# Fitting an antibody to a fungal thiamine-binding domain protein

The surface this antibody covers runs along short helices and a loop into the start of a strand, with a separate helix alongside. It belongs to a thiamine-binding protein domain-containing protein from Agaricomycetes. The binder is an antibody Fv with a heavy chain (HC) and a light chain (LC). All structures and effects on binding described here come from computer prediction, not from laboratory measurement.

Target sequence: MEQNYDINMYLTVTLAPNSPYNKSPEALSTIHPLITHVGQVGALDDVQMLSVSKQGWAQRSEEVLASLKAAQGINRVDVQSLRQRSKRDEL

Starting design: VH: EVQLVQSGAEVKKPGSSVKVSCKASGYTSTHYAISWVRQAPGQGLEWMGVIFLSGGIKNYAQKFQGRVTITADESTSTAYMELSSLRSEDTAVYYCARSRPGTSRILQYWGQGTLVTVSS VL: NFMLTQPHSVSESPGKTVTISCTRSSGLIDFALVQWYQQRPGSAPTTVIYETSKRPSGVPDRFSGSIDSSSNSASLTISGLKTEDEADYYCQSSQFGVFYLVFGGGTKLTVL

Folding the sequences together gives this model.
């Protein structure tokens, strides 16, 4: 699926060096039902992009973040935003 | 094109084990999940467990915990499901299914099924 | 753990519309996402709806999926029924907290 910021929120996760997800990044989707694994960010294997529907995010964002932060092997979780769309809408 | 080809039908005695294989082809990557699902004659679908071929992460349905072992050989793109201590109620068609990219919860491609018959 | 309950069978005439329900016994169905699988006799299942309401490529738009939050249920709706739609249909969802997939009991659709 092509990325679509109109209907999805995006997250990045930074994996610990010994993370089980380094070799199985699609397994990040098992952490919560609303998570889709999108792919690696850039050339580095340790940063993975995830998506959550905007509707699901509005209802369950705290649960999703808590699940990711509790998972073994995840060092960092960052919420991404659509800066280009936000700038256009603010004009 | 994605294809999942399973090993042939088997007849087993109670108390024995069976190991069913599922070879995936048509992929450019081994970063995917295979679920195992069974269907007893005239019955519905029952999820047994999942494995991610690279890295070896797996989850089993609690009903099968202790009897099922799911493994993979990434070099041959093959997943295996072994069920031990077979009983007659284990008679079923066993399917492997590959998840949709990015999510392990959506079973996108299915193997042809393997009939396992457990009888004395 | 939870169960997904479907009617055992439904039937309807060609050209008409049928709806197959799938009720979740515990936990909210809304964000657990629901898949629907079609299985013809002697064949492996195929996916007709994923993520509650999305169709895979090649599935006709007469197949649609929806949620009713008040009854904690999902529905598969098939409009313009054709004899080729005669099959078993399974809903599937997942548990929160622990990775676990559950199928409904299945519904036999007969097109008369």
């Amino acid at each position: 699926m092509e990325q679509n910021y109109d209907i999805n929120m995006y997250l990045t996760v930074t994996l610990a060096p010994n993370s089980p997800y380094n070799k199985s990044p699609e397994a990040l989707s098992t952490i919560h039902p609303l998570i889709t694994h999108v792919g690696q960010v850039g050339a580095l294997d340790d940063v993975q992009m995830l998506s959550v529907s905007k509707q699901g995010w509005a209802q369950r964002s705290e649960e999703v973040l808590a699940s990711l932060k509790a998972a073994q092997g995840i060092n960092r979780v960052d919420v991404q935003s659509l800066r280009q769309r936000s700038k256009r809408d603010e004009l | 094109e994605v294809q999942l080809v399973q090993s042939g039908a088997e007849v087993k005695k109670p108390g024995s084990s069976v190991k069913v294989s599922c070879k995936a082809s048509g992929y450019t990557s081994t970063h995917y999940a295979i679920s195992w699902v069974r269907q007893a004659p005239g019955q519905g679908l029952e999820w047994m467990g999942v494995i991610f071929l690279s890295g070896g992460i797996k989850n089993y349905a609690q009903k099968f915990q202790g009897r099922v072992t799911i493994t993979a050989d990434e070099s041959t793109s093959t997943a295996y499901m072994e069920l031990s201590s077979l009983r007659s109620e284990d008679t079923a068609v066993y399917y492997c299914a590959r998840s949709r990219p990015g999510t392990s919860r959506i079973l996108q491609y299915w193997g042809q099924g393997t009939l396992v018959t457990v009888s004395s | 753990n939870f169960m997904l309950t479907q009617p055992h069978s439904v039937s309807e005439s060609p050209g008409k519309t049928v709806t197959i329900s799938c009720t979740r016994s515990s936990g909210l169905i809304d964000f657990a996402l629901v898949q629907w699988y079609q299985q013809r006799p002697g064949s492996a299942p195929t996916t007709v709806i994923y993520e509650t309401s999305k169709r895979p490529s090649g599935v006709p738009d007469r197949f649609s999926g929806s949620i009713d939050s008040s009854s904690n249920s999902a529905s598969l709706t098939i409009s313009g029924l054709k004899t080729e739609d005669e099959a078993d249909y399974y809903c599937q969802s997942s548990q929160f907290g622990v990775f676990y997939l559950v199928f409904g009991g299945g519904t036999k659709l007969t097109v008369l």

Numbering is sequential along each chain. Binder residues are marked HC or LC, and unmarked residues belong to the target.

At the start, CDR-H2 lies across the target from Pro20 to Thr30, while CDR-H3 hydrogen-bonds to Ser29, Thr30 and His37. The light chain meets Thr30, Pro33, Leu34, Gln59 and Arg60. Each trial is compared with the parent, the best design up to that point.

## Trial 1. What happens with HC Gly102→Asn and HC Arg105→Val?

Result: Computed binding goes down sharply, and the parent stays. In the parent, HC Gly102 forms a backbone-to-backbone hydrogen bond with His37, while HC Arg105 bonds to the Thr30 backbone and rests against Pro33. The variant cannot be placed reliably. Valine lacks arginine's hydrogen-bonding side chain and asparagine may crowd the strand, so either could be responsible.

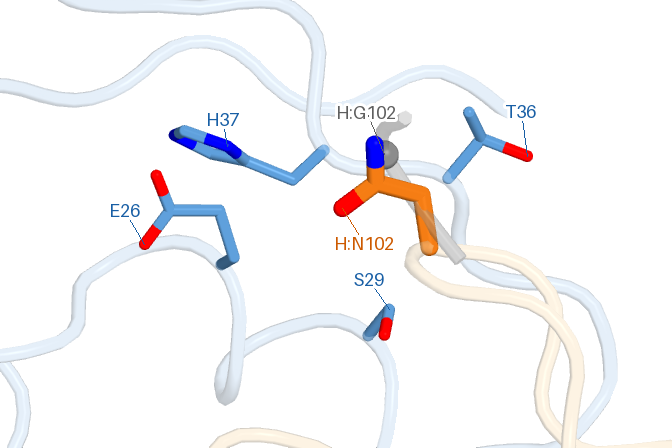
HC Gly102→Asn near target Thr36 and His37, with the old side chain gray, the new one orange and target residues blue. In every panel, a dashed line is a polar contact in that particular model; the text follows the consensus of the predictions, so the two can differ.

## Trial 2. What does LC Phe31→Thr do?

Result: It comes out ahead in the prediction and becomes the parent. The CDR-L1 phenylalanine lies against Leu34, Gln59 and Arg60, whereas threonine hydrogen-bonds to Arg60. LC Leu33 also gains contact with Leu34, and HC Arg105 adds a bond to the Ser29 backbone. A small polar side chain probably suits this polar helix and lets neighbouring residues settle closer.

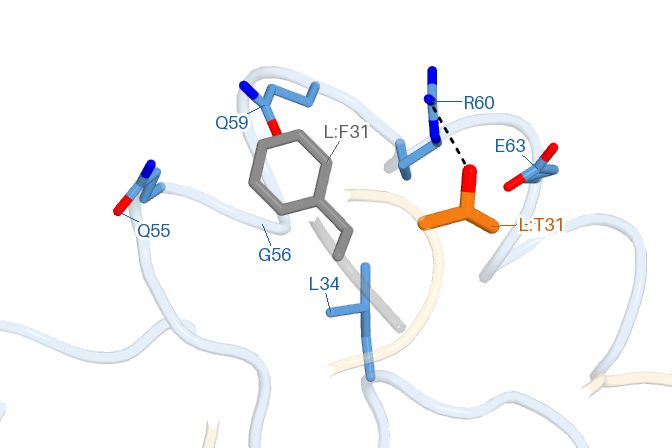
LC Phe31→Thr beside target Leu34, Gln59 and Arg60.

## Trial 3. How does LC Gly97→Trp fare?

Result: Computed binding is essentially unchanged, so the parent stays. This CDR-L3 glycine only grazes Thr30. Tryptophan reaches Glu63, but the HC Ser54 backbone loses its hydrogen bond to Ser24. The gain and the loss may cancel.

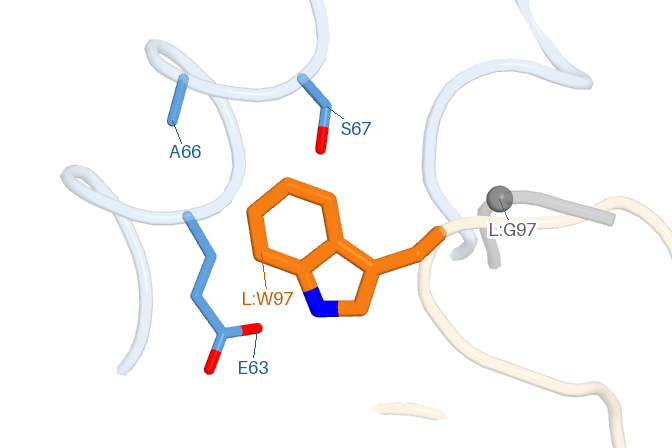
LC Gly97→Trp with target Glu63, Ala66 and Ser67.

## Trial 4. What follows from LC Ser94→Lys?

Result: The predicted effect is strongly negative, and the mutation is dropped. The CDR-L3 serine makes only slight contact with Pro33, and the lysine variant yields no dependable complex. A long, charged side chain may not fit beside this target loop.

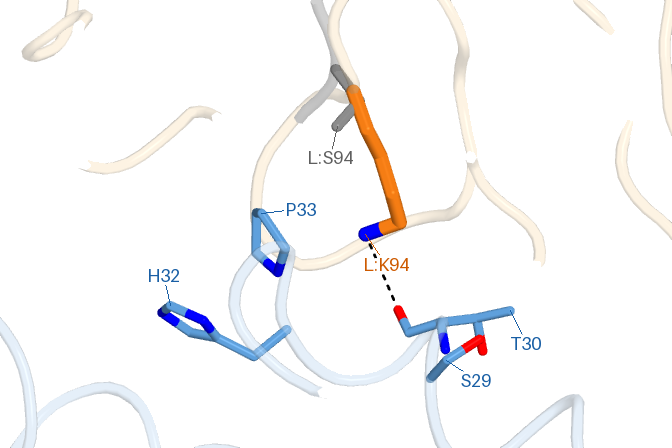
LC Ser94→Lys near target His32 and Pro33.

## Trial 5. What about HC Ser104→Leu with LC Thr31→Tyr?

Result: The pair falls far behind in the prediction and is set aside. In the parent, HC Ser104 hydrogen-bonds to Ser29 through both backbone and side chain, and LC Thr31 bonds to Arg60. The variant's position on the target is uncertain. Both mutations replace a small hydroxyl-bearing residue with a bulky one, which could disrupt either site.

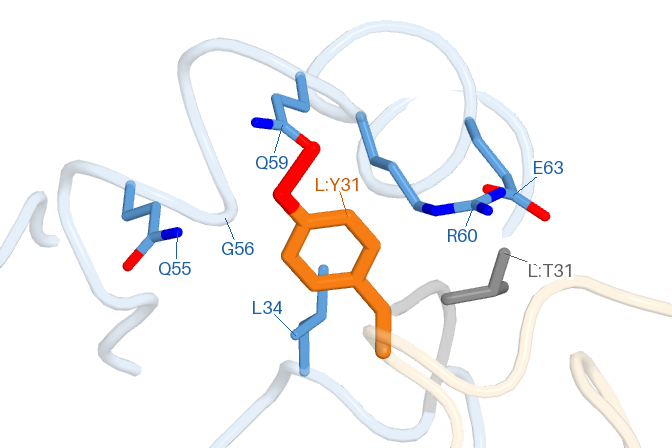
LC Thr31→Tyr beside target Leu34, Gln59 and Arg60.

## Trial 6. How do HC His31→Lys and LC Thr31→Phe compare with the parent?

Result: Computed binding goes down, and neither is kept. HC His31 in CDR-H1 skims Lys23, Pro25 and Glu26, while lysine skims only Glu26. LC Phe31 lies against Leu34, Gly56, Gln59 and Arg60, but the Arg60 hydrogen bond disappears, as does the contact between LC Leu33 and Leu34. Reversing trial 2 plausibly explains the decline, though the lysine may contribute.

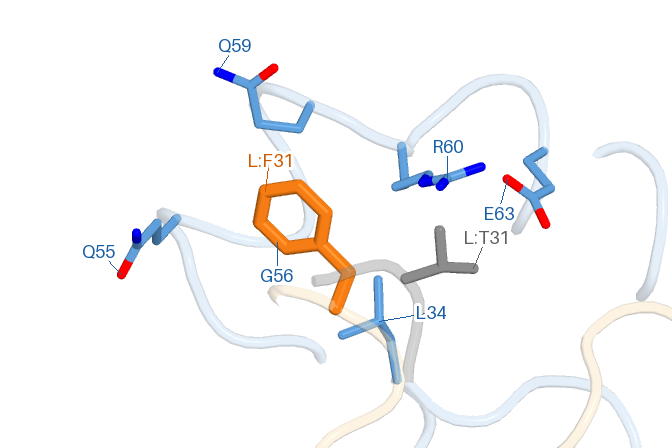
LC Thr31→Phe among target Leu34, Gly56, Gln59 and Arg60.

## Trial 7. What is the effect of HC Phe52→Val plus LC Leu33→Phe?

Result: They are predicted to destabilize the complex severely, so the parent stands. HC Phe52 spans Glu26, Ala27 and Thr30, and LC Leu33 sits against Leu34. No trustworthy arrangement emerges for the variant. Valine may leave the helix poorly covered, or the new ring may crowd Leu34.

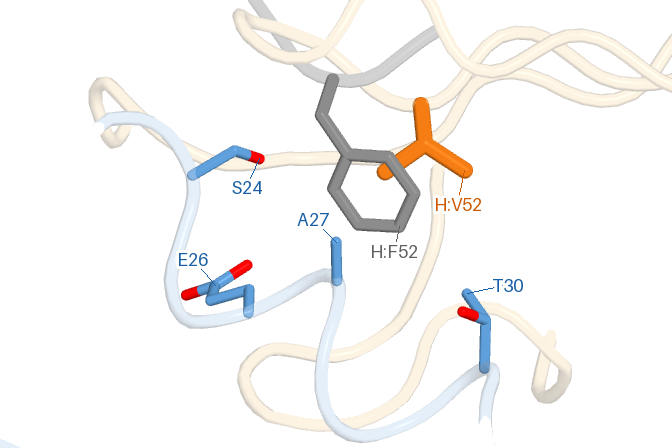
HC Phe52→Val facing target Glu26, Ala27 and Thr30.

## Trial 8. What does HC Gly102→Ser do alone?

Result: Computed binding drops steeply, and glycine stays. Its backbone hydrogen-bonds to Glu26 and His37 in the parent, whereas the serine variant has no reliable placement. Since even a small side chain is costly, this position probably needs the close approach or backbone shape that glycine allows.

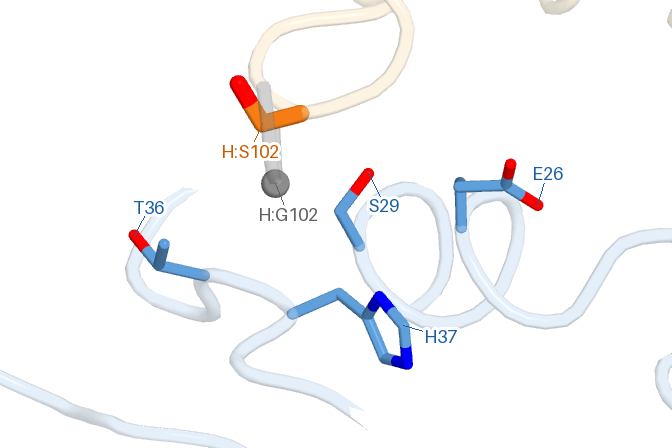
HC Gly102→Ser near target Glu26 and His37.

## Trial 9. How do LC Ser94→Arg and LC Phe99→Arg fare?

Result: The variant is far inferior by the score and is discarded. In the parent, LC Ser94 brushes Pro33 and LC Phe99 leans on Thr30; the new contacts cannot be assigned with confidence. Long, positive side chains probably suit this uncharged patch poorly, which would agree with trial 4.

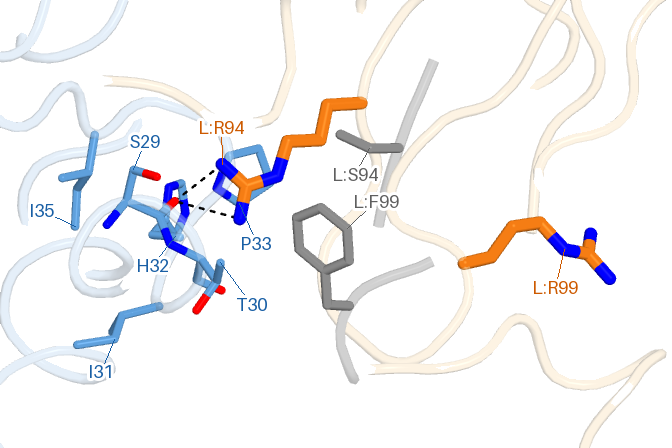
LC Ser94→Arg and LC Phe99→Arg near target Thr30 and Pro33.

## Trial 10. What happens with HC Tyr32→Gly and LC Phe99→Leu?

Result: Computed binding goes up greatly, and both mutations enter the parent. HC position 32 only grazes Glu26 before and after, and LC position 99 keeps its contact with Thr30. These contacts do not explain the gain. Removing aromatic bulk might ease the fit of the loops, but neither mutation can be credited alone.

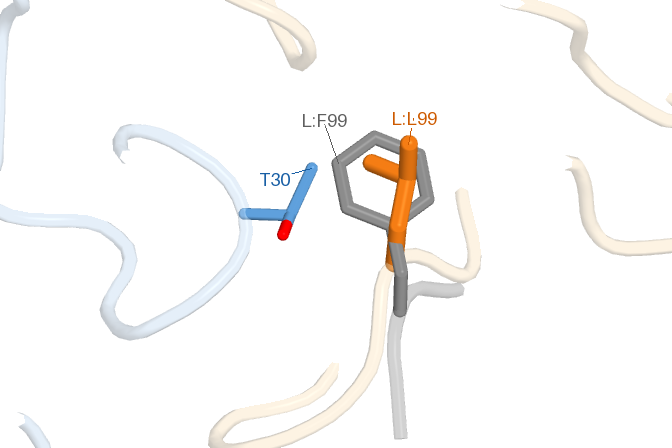
LC Phe99→Leu beside target Thr30.

## Trial 11. What follows from HC Gly55→Leu?

Result: It comes out far behind in the prediction and is not kept. The glycine backbone hydrogen-bonds to Ser24, whereas leucine finds no lasting target contact. The HC Ser54 backbone also loses its bond to Ser24, and LC Leu99 leaves Thr30. Leucine may distort the CDR-H2 turn enough to shift the whole binder.

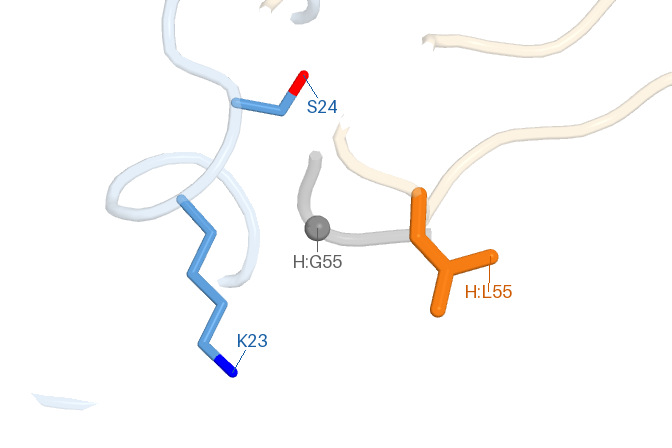
HC Gly55→Leu near target Lys23 and Ser24.

## Trial 12. What do HC His31→Arg and HC Ser104→Pro do together?

Result: The predicted effect is about neutral, and the parent remains. Here HC His31 bonds to the Lys23 backbone and contacts Pro25 and Glu26. Arginine instead forms a salt bridge with Glu26 and hydrogen-bonds to His37. Proline rests on Ser29 but gives up serine's hydrogen bonds. Nearby, the HC Gly102 backbone gains a bond to Glu26, and HC Thr103 meets Thr36. The new interactions may simply offset those lost.

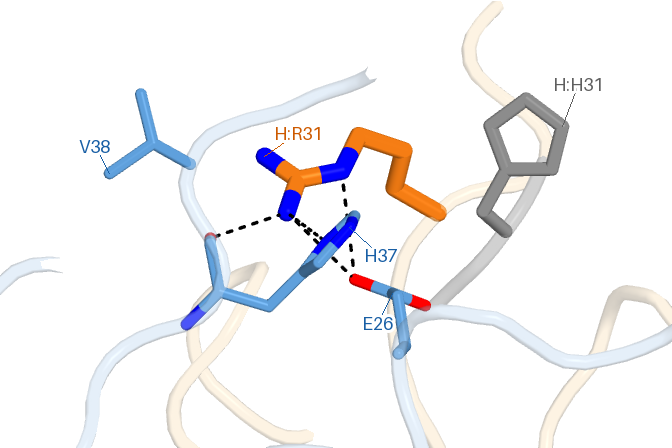
HC His31→Arg near target Glu26 and His37, with the old binder laid onto the new pose.

## Trial 13. What about HC Ser104→Pro with LC Leu28→Ser?

Result: This pair is far inferior by the score, and both are dropped. Proline again trades the Ser29 hydrogen bonds for simple contact, and HC Thr103 again meets Thr36. LC Ser28 hydrogen-bonds to Arg60, which leucine hardly reaches. Perhaps proline carries a cost that arginine masks in trial 12, but losing the leucine could also matter.

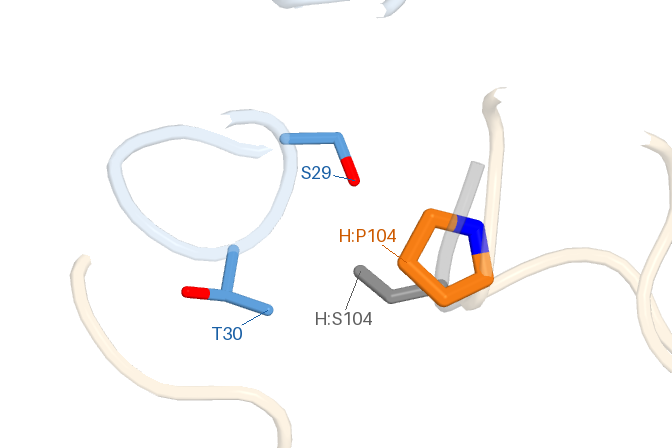
HC Ser104→Pro beside target Ser29 and Thr30.

## Trial 14. How do HC His31→Lys and HC Ser104→Ala compare with the parent?

Result: The predicted effect is large and negative, leaving the parent in place. Lysine loses histidine's bond to the Lys23 backbone and only skims Glu26. Alanine loses the bonds to Ser29 and scarcely meets it. Giving up hydrogen bonds without replacement is the likely cause, though each mutation's share is unknown.

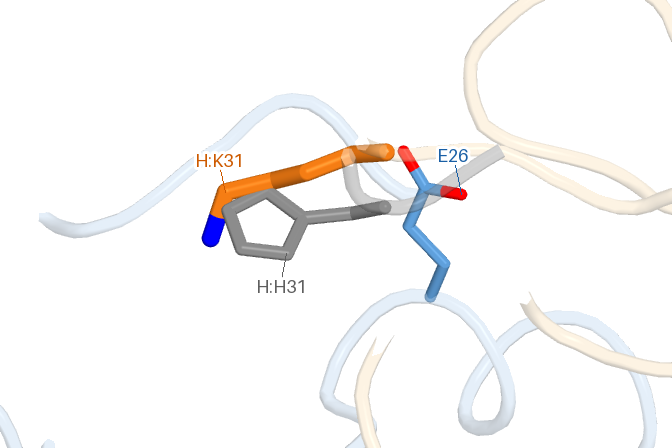
HC His31→Lys near target Glu26, with the old binder laid onto the new pose.

## Trial 15. What is the effect of HC Gly56→Val plus HC Ile57→Phe?

Result: They are predicted to stabilize the complex, and both are kept. Glycine only brushes Ser24, whereas valine rests against Lys23. Isoleucine contacts Pro20 and Ala27, and phenylalanine extends this to Tyr21 and Ser24. HC His31 also gains contact with Ser24. The broader packing apparently outweighs the loss of HC Ser54's bond to Lys23 and its backbone bond to Ser24.

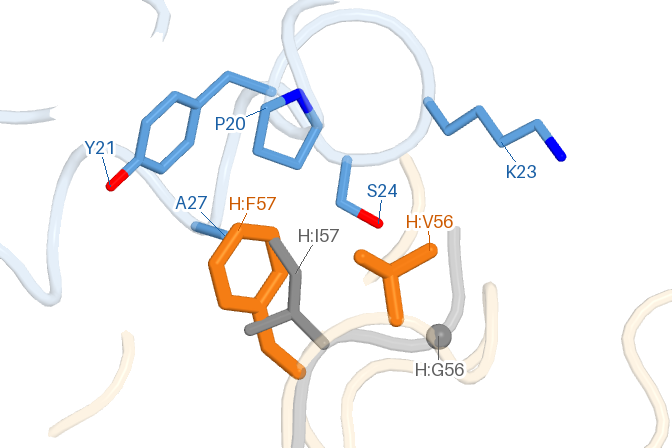
HC Gly56→Val and HC Ile57→Phe with target Pro20, Tyr21, Lys23, Ser24 and Ala27.

## Which design ranks highest?

The trial 15 design does, far ahead of the start in the prediction. It carries HC Tyr32→Gly, HC Gly56→Val, HC Ile57→Phe, LC Phe31→Thr and LC Phe99→Leu.

Final design: VH: EVQLVQSGAEVKKPGSSVKVSCKASGYTSTHGAISWVRQAPGQGLEWMGVIFLSGVFKNYAQKFQGRVTITADESTSTAYMELSSLRSEDTAVYYCARSRPGTSRILQYWGQGTLVTVSS VL: NFMLTQPHSVSESPGKTVTISCTRSSGLIDTALVQWYQQRPGSAPTTVIYETSKRPSGVPDRFSGSIDSSSNSASLTISGLKTEDEADYYCQSSQFGVLYLVFGGGTKLTVL

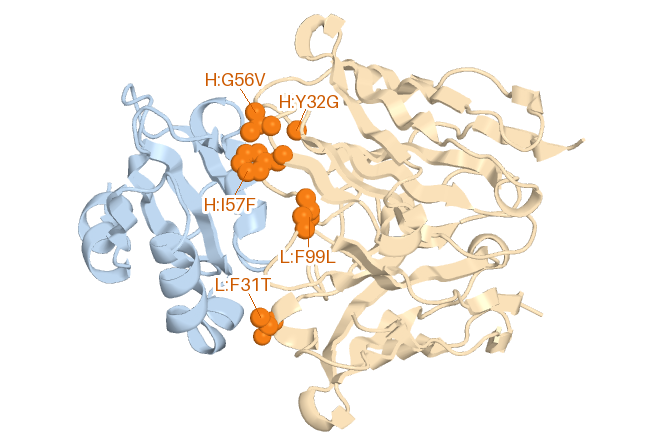
The final complex, with the target pale blue, the binder pale orange and side chains that differ from the start as orange spheres.

## What does this target want from a binder?

The predictions favor hydrophobic cover around a hydrogen-bonded centre. HC Phe52, HC Val56 and HC Phe57 cover the helical stretch from Pro20 to Thr30, while LC Leu99, LC Phe96 and LC Leu33 meet Thr30, Pro33 and Leu34. In the centre, HC Gly102 pairs with the His37 backbone, and HC Ser104 and HC Arg105 bond around Ser29 and Thr30. Polar residues suit the edges: HC His31 at Lys23, HC Ser54 at Ser24 and the small LC Thr31 at Arg60.

Single mutations give the clearest guidance, favoring threonine over phenylalanine at LC position 31 and glycine at HC positions 55 and 102. HC Gly32 with LC Leu99, and HC Val56 with HC Phe57, are supported only as pairs. The predictions disfavor long, positive side chains at LC position 94, and variants that give up the Ser29 hydrogen bonds at best break even.